# Exploring a nanobody's interface with MPN_424

The target is the UPF0122 protein MPN_424 from Mycoplasmoides pneumoniae: MNQTKLNQRLKQQQLFDIYGELLTKRQACYFNEYINLDLSMQEIADKYQVKKSSIHQHIKTCNLIFNRFEAKLQLFKKQQLRLKLYEKITDPQLREQLIKLR

The starting nanobody is: QVQLQESGGGLVQPGGSLRLSCAASGLTDNTYVMGWFRQAPGKEREFVAMINRVLGITDYADSVKGRFTISRDNGKNTVYLQMDSLKPEDTAVYYCAAAEGYGLYARLEDDYDSWGQGTQVTVSS

Here is the predicted structure of the unmutated complex.
Amino acid sequence: MNQTKLNQRLKQQQLFDIYGELLTKRQACYFNEYINLDLSMQEIADKYQVKKSSIHQHIKTCNLIFNRFEAKLQLFKKQQLRLKLYEKITDPQLREQLIKLR
Amino acid sequence: QVQLQESGGGLVQPGGSLRLSCAASGLTDNTYVMGWFRQAPGKEREFVAMINRVLGITDYADSVKGRFTISRDNGKNTVYLQMDSLKPEDTAVYYCAAAEGYGLYARLEDDYDSWGQGTQVTVSS
Repeated sequence: MNQTKLNQRLKQQQLFDIYGELLTKRQACYFNEYINLDLSMQEIADKYQVKKSSIHQHIKTCNLIFNRFEAKLQLFKKQQLRLKLYEKITDPQLREQLIKLR
Repeated sequence: QVQLQESGGGLVQPGGSLRLSCAASGLTDNTYVMGWFRQAPGKEREFVAMINRVLGITDYADSVKGRFTISRDNGKNTVYLQMDSLKPEDTAVYYCAAAEGYGLYARLEDDYDSWGQGTQVTVSS
């Protein structure tokens, strides 16, 4: 996996952490197995006895949902900005407390 | 478990209207989404509309947008599909379905855990 694809995967994991509660049970299940558990789409399709194209469409739908809600809410962008500000905090206990709030 | 019963299908002329009902029983607190799919002869089952029962958020297939309206009955586990300006292309068996999870968008058949038996809608001149 090249560096660009690794970075895209990390962003998808972070978006899933933020917006995953907006998904159906099936969408969340398939996306988690694909992005966090690193199963191939074919492996997921075999596990749930569905077509690979169905898994592909579910992953695409999840990314569409994440992109639509990020365009409106910018929770990912705001989190990235907060993390940059936290780097300037010299008190390690305060920094750790702020990171836990997310 | 979740049981779904459709009603309201029938024969109508082009330009006519029908209202489908889906009565649900056994819904869990996590069953937020109900929807309608349809299957025409020789075709795959396709998405028509969905509603998130808690938030009232809806979504529609492009082919029915502006003609069909999905709604819910307050205080009842019943979902409706009002179908106006019906076309022969709308002829199909219409299925009610339900899905677990918050589900703001649920257009794929595999999103849905429970299905009704279907009701026939025929639009013919």

The site is mostly helical. On the target, it takes in the stretch from Glu21 to Gln27, with a short loop at Leu23 and Thr24, and a helix face running from Ser54 to Phe69. The nanobody meets it with CDR3, whose backbone hydrogen bonds to target Leu22, Leu23 and Lys25. Numbering is sequential along each chain and follows no antibody scheme.

All structures and outcomes here are computed, and none has been checked by experiment. Each mutant is built on the best design so far, the baseline, and compared with it.

## CDR3 beside target Leu22

What does G103R/L104F do?

Prediction: The mutant ranks worse. In the baseline, Gly103 hydrogen bonds to the backbone of target Leu22 and Leu23, while Leu104 rests against target Leu22 and Phe69. With both enlarged, no reliable binding position emerges. Crowding is plausible, but either swap could be responsible.

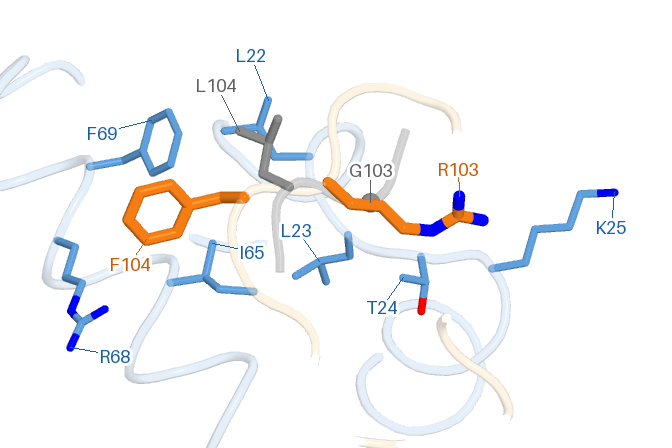
G103R/L104F near target Leu22, Leu23 and Phe69, with old side chains in gray, new ones in orange and target residues in blue. Throughout, dashed lines are the polar contacts of just the one model drawn; the text follows the consensus of the predictions, so the two can differ.

How does V54R/Y102F/L104I fare?

Prediction: It scores above the baseline and replaces it. Phe102 and Ile104 preserve their predecessors' backbone bonds and hydrophobic contacts around target Leu22, and binder position 54, in CDR2, has no steady contact before or after. Asp111 gains a hydrogen bond to target Gln27, while Asp110 loses one to target Arg26. The new side chains may fit the nonpolar patch better, though no single swap can take the credit.

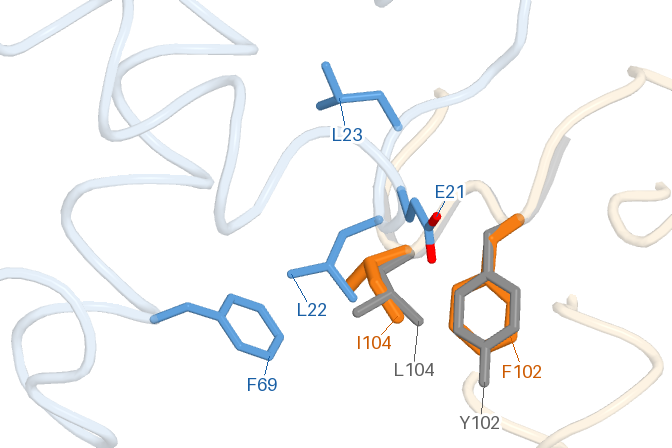
Y102F and L104I beside target Glu21, Leu22, Leu23 and Phe69.

What about I104V/L108A?

Prediction: Predicted affinity falls. Val104 keeps the contacts of Ile104, but Ala108 reaches only target His58, where leucine also met Gln57. Glu100 lets go of target Lys25, and new links from Glu44 to target Lys51 and Asp110 to target His58 apparently do not compensate. The smaller side chains may leave the interface underfilled.

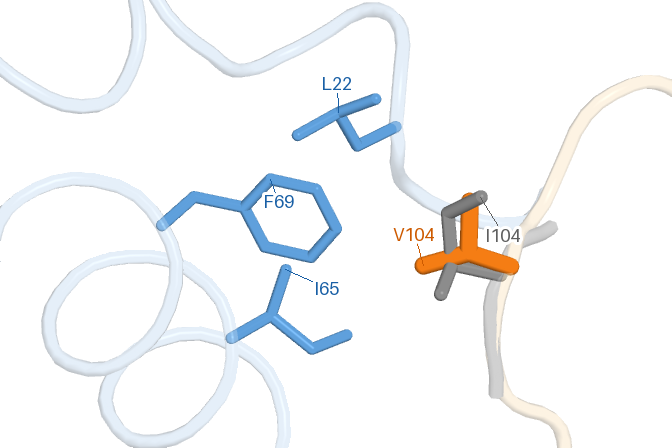
I104V beside target Leu22, Ile65 and Phe69.

## Binder positions 111 and 103

What happens with D111S?

Prediction: Predicted affinity decreases sharply. Asp111 hydrogen bonds to target Thr24, Gln27 and His58, and with serine there the complex has no dependable arrangement. In this baseline, a shorter, neutral side chain seems unable to stand in for the carboxylate.

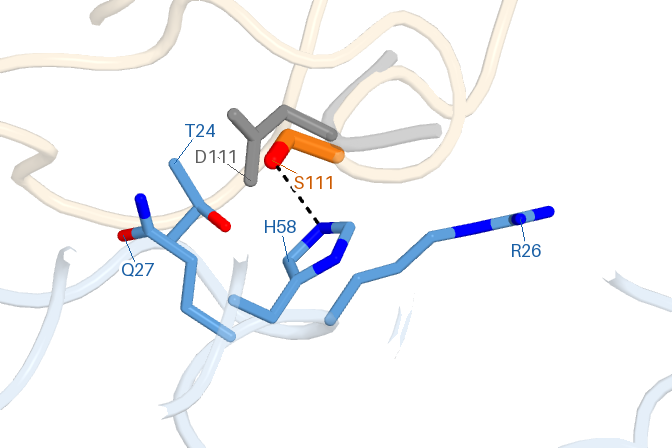
D111S among target Thr24, Arg26, Gln27 and His58.

Where does G103L land?

Prediction: It lands far below the baseline. Glycine lies close against the backbone of target Leu22 and Leu23, whereas the leucine mutant cannot be placed with confidence. There may be no room for a side chain, or the loop may need a bend that only glycine makes easily.

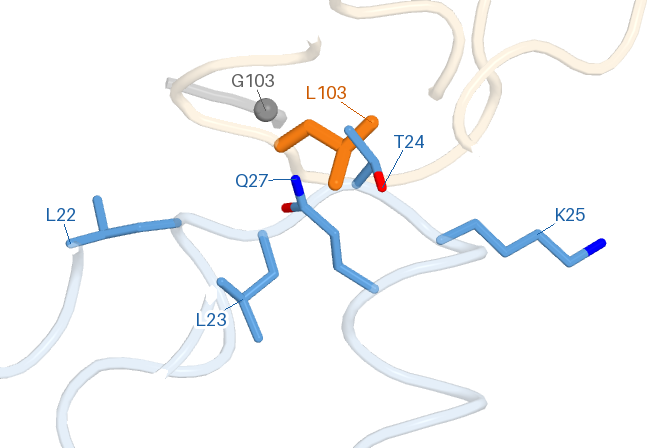
G103L, overlaid on the earlier design's pose, near target Leu22, Leu23 and Thr24.

How does G103S compare?

Prediction: This mutant ranks worse. Ser103 touches target Leu23 but gives up glycine's backbone bonds. Ile104 also loses its bond to target Leu22 and Glu100 its salt bridge to target Lys25, although Tyr105 picks up target Leu64. Even a small side chain appears to pry the backbones apart.

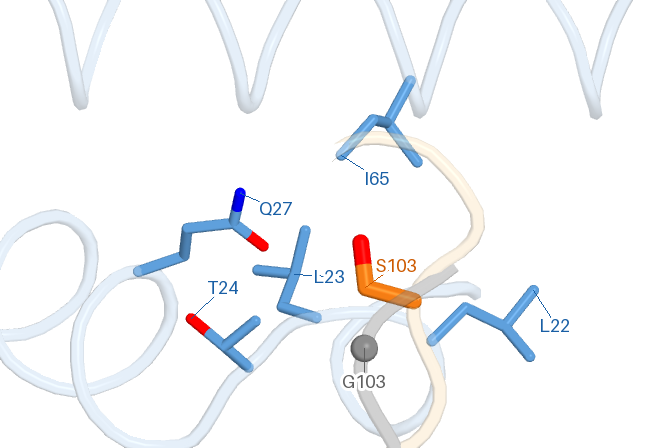
G103S beside target Leu22, Leu23 and Thr24.

What comes of F102W/G103Y/Y105I?

Prediction: Predicted affinity falls steeply. In the baseline, Phe102 covers target Leu22, and Tyr105 lies against target Ile65 and Arg68, hydrogen bonding to the latter. The mutant finds no convincing fit. Losing Gly103 could be enough, so this says little about the other swaps.

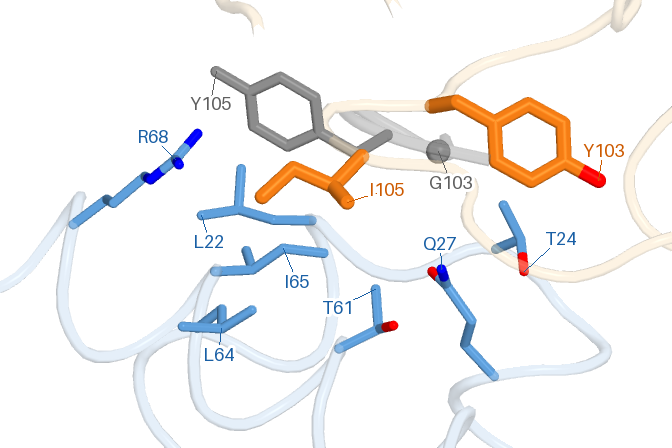
G103Y and Y105I near target Leu22, Thr24, Ile65 and Arg68.

And G103D?

Prediction: It scores well below the baseline. Glycine's backbone pairing with target Leu22 and Leu23 gives way to an uncertain placement. Polar, nonpolar and charged replacements have all done worse, which points to space or backbone shape as the constraint.

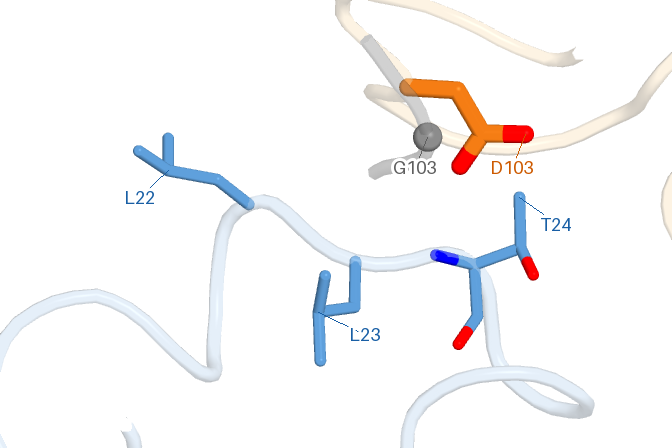
G103D next to target Leu22, Leu23 and Thr24.

What is the effect of F102Y/D111S?

Prediction: The pair ranks much worse, and no trustworthy complex emerges. Tyrosine at 102 made the same contacts as phenylalanine in the starting design. The likelier cause is the loss of Asp111's bonds to target Thr24, Gln27 and His58, since D111S alone has a similar effect.

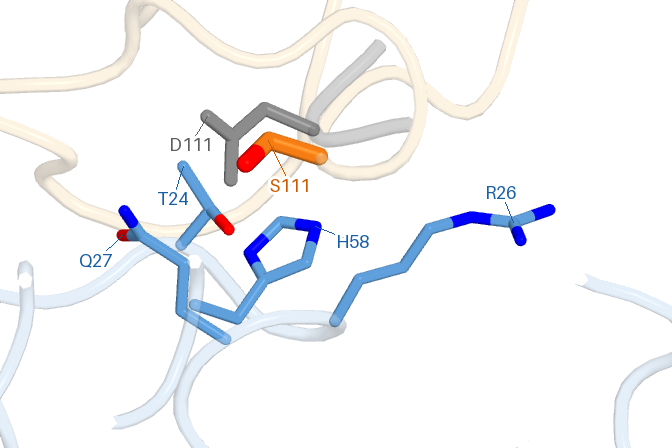
D111S with target Thr24, Arg26, Gln27 and His58.

## CDR1 and the target's helix face

How does N30D/D111S turn out?

Prediction: Predicted affinity increases, and this becomes the baseline. In CDR1, Asn30 had no steady contact, but Asp30 forms a salt bridge with target Lys25. Ser111 drops aspartate's links to target Thr24 and Gln27 and bonds to target His58 through both backbone and side chain. Asp110 gains contacts with target Tyr30 and Val50, and Glu44 pairs with target Lys51.

Because D111S alone scores far lower, N30D makes the difference in this setting, perhaps by supplying a charged anchor elsewhere. It is never tested without Ser111.

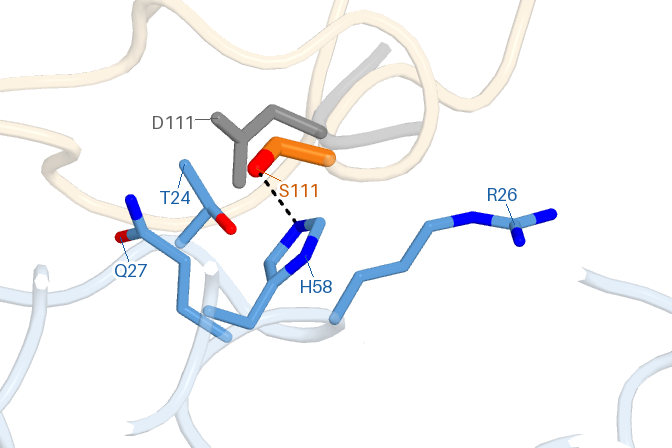
D111S facing target Thr24, Arg26, Gln27 and His58.

What does R107P change?

Prediction: The mutant ranks better and is carried forward. Arg107 had no consistent partner, while Pro107 sits against target Thr61. Gly103 recovers a backbone bond to target Leu23, and the salt bridge from Glu44 to target Lys51 disappears. Proline's ring probably adds a compact contact and may stiffen the loop in a useful shape.

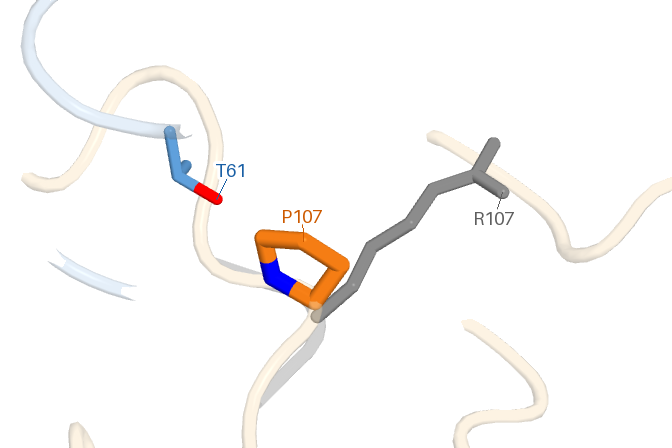
R107P beside target Thr61.

Where does F102R/Y105T leave the design?

Prediction: Predicted affinity drops a long way. Arg102 makes a salt bridge with target Glu21, but phenylalanine's contact with target Leu22 and backbone bond to target Leu23 are gone. Thr105 still meets target Gln27 and Ile65, yet falls short of Thr61, which tyrosine reached. An exposed charge pair seems a poor trade for aromatic coverage, though the swaps cannot be separated.

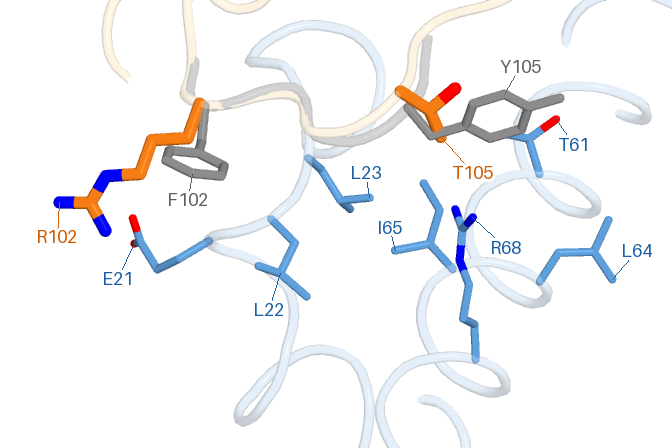
F102R and Y105T near target Glu21, Leu22, Thr61 and Ile65.

What about L108F?

Prediction: It scores far below the baseline. Phe108 keeps leucine's contacts with target Gln57 and His58 and extends to Thr61, which Pro107 no longer touches. Salt bridges appear from Asp30 to target Lys25 and from Glu44 to target Lys51. The ring may displace the proline, but the contacts do not explain so large a drop.

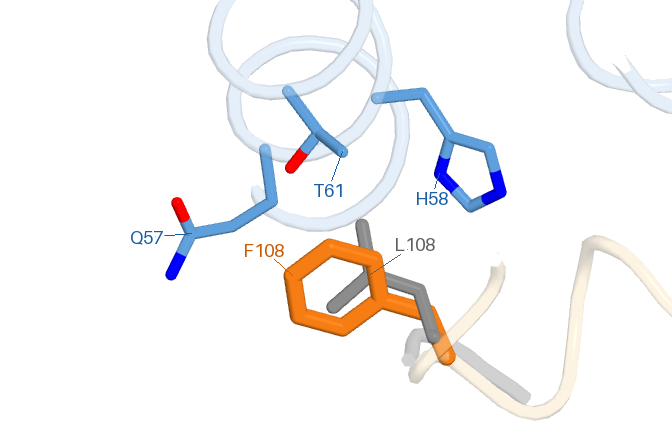
L108F against target Gln57, His58 and Thr61.

## Across the CDR3 loop

How does A99V fare?

Prediction: Predicted affinity decreases. Valine touches target Thr24 just as alanine does, but Phe102 loses its backbone bond to target Leu23. The extra bulk may nudge the loop out of alignment.

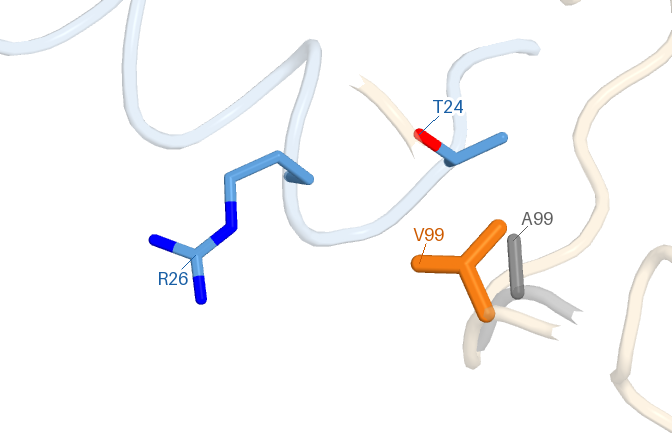
A99V near target Thr24 and Arg26.

What happens with I104R/P107E/S111Q?

Prediction: The mutant ranks far worse and has no well-defined placement. In the baseline, Ile104 nestles among target Leu22, Ile65 and Phe69, Pro107 meets target Thr61, and Ser111 bonds to target His58. A charge in that hydrophobic patch is likely costly, but any of these swaps could contribute.

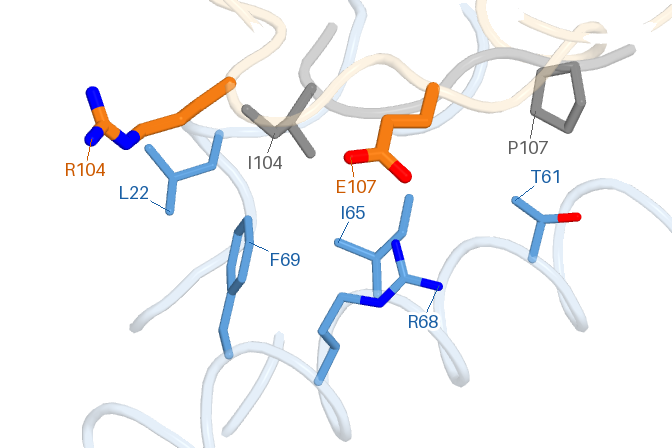
I104R and P107E near target Leu22, Thr61, Ile65 and Phe69.

What does S111T do?

Prediction: Predicted affinity falls heavily. Serine's hydrogen bonds to target His58 vanish, and threonine only grazes that residue and its neighbours. Asp110 loses target Tyr30 and Val50, and Ala99 loses target Thr24, although Asp30 pairs with target Lys25. Serine and aspartate are both unbranched at the beta carbon, so threonine's branch may be what fits badly.

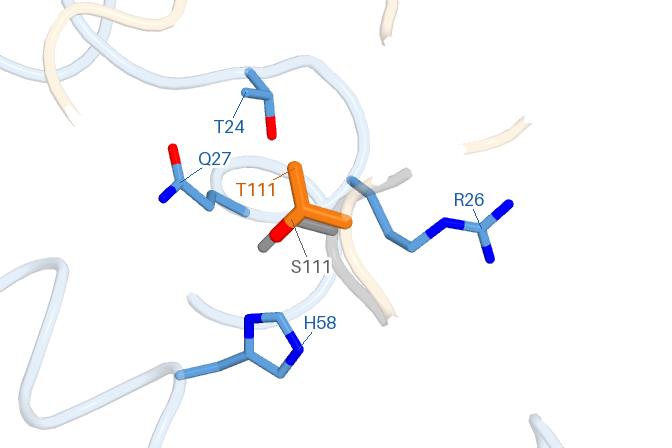
S111T among target Thr24, Arg26, Gln27 and His58.

And Y112R?

Prediction: It ranks much worse. Tyr112 only brushes target Arg26, yet the arginine mutant settles on no clear binding position, so lost contacts explain little. Tyrosine may support the loop's fold, or the new positive charge may be repelled by target Lys25 and Arg26.

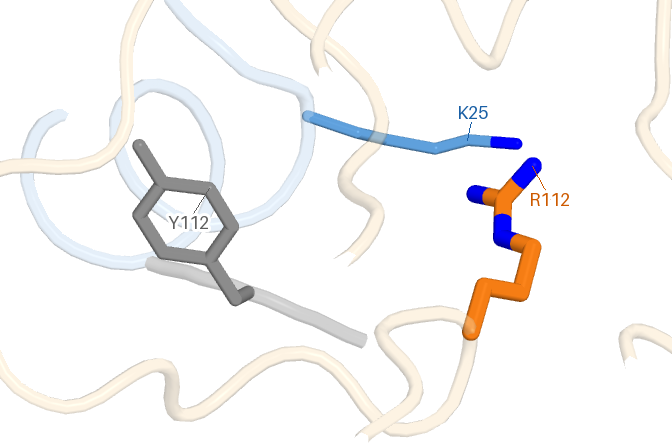
Y112R, overlaid on the earlier design's pose, near target Lys25.

How does I104G/D110R compare?

Prediction: The mutant scores far lower, with no credible docking. Glycine removes the side chain that fills the patch at target Leu22, Ile65 and Phe69. Arginine replaces an aspartate that touches target Val50 and hydrogen bonds to target Tyr30 and Ser54. Either loss could be damaging.

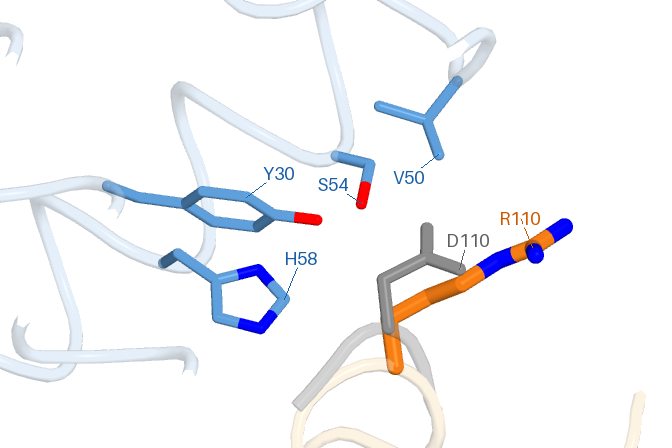
D110R near target Tyr30, Val50, Ser54 and His58.

What comes of G103L/P107K/Y112W?

Prediction: Predicted affinity decreases greatly, and the nanobody's position is unresolved. The swaps disturb Gly103's backbone pairing, Pro107's contact with target Thr61 and Tyr112's light touch on target Arg26. G103L did comparable harm alone in an earlier baseline, so the other swaps cannot be judged.

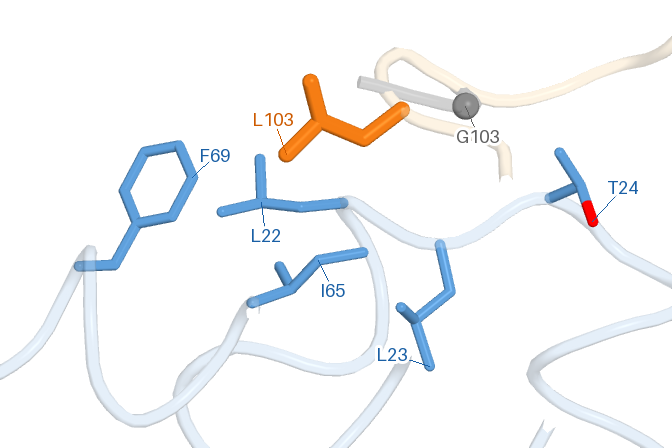
G103L near target Leu22, Leu23, Thr24, Ile65 and Phe69.

## What this target wants from a binder

The best design carries N30D/V54R/Y102F/L104I/R107P/D111S. It ranks far better than the start, and its predicted interface is confident.

Its sequence is: QVQLQESGGGLVQPGGSLRLSCAASGLTDDTYVMGWFRQAPGKEREFVAMINRRLGITDYADSVKGRFTISRDNGKNTVYLQMDSLKPEDTAVYYCAAAEGFGIYAPLEDSYDSWGQGTQVTVSS

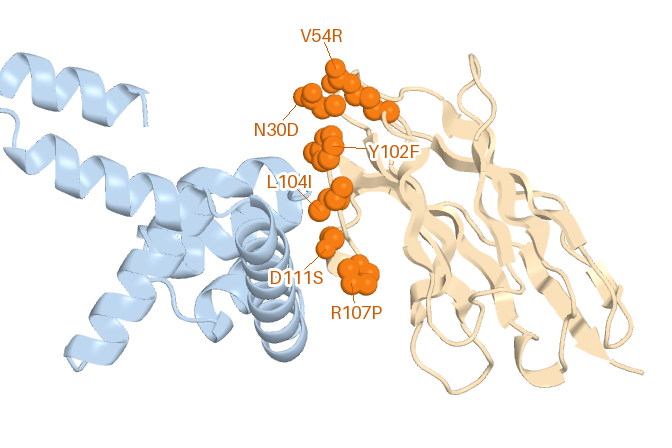
The final complex, with the target in pale blue, the binder in pale orange and the side chains that differ from the start as orange spheres.

The predictions favor a CDR3 that lays its backbone along target Leu22, Leu23 and Lys25. Glycine at binder position 103 is the clearest requirement, with a small alanine at 99. Around it, the preferred side chains are nonpolar or aromatic: Phe102 over target Leu22, Ile104 among target Leu22, Ile65 and Phe69, and Tyr105 against target Thr61 and Ile65. Further along the target's helix, a compact Pro107 suits Thr61 and a medium-sized Leu108 suits Gln57 and His58.

At the polar edge, the predictions favor acidic binder residues, with Glu100 paired to target Lys25, Asp113 to target Arg26, and Asp110 bonded to target Ser54. Ser111 serves target His58 well, but only in designs that also carry Asp30. That aspartate's own salt bridge comes and goes, and is not a steady part of the final interface.

The modelled results argue against any side chain at 103, more bulk at 99 or 108, threonine at 111 and arginine at 112. Mutants that shrink or charge 104, or trade away the aromatics at 102 and 105, also score lower, though those swaps always come with others. Extra salt bridges appear in several lower-ranked mutants, so the predictions favor preserving backbone pairing and a close fit over adding charge pairs.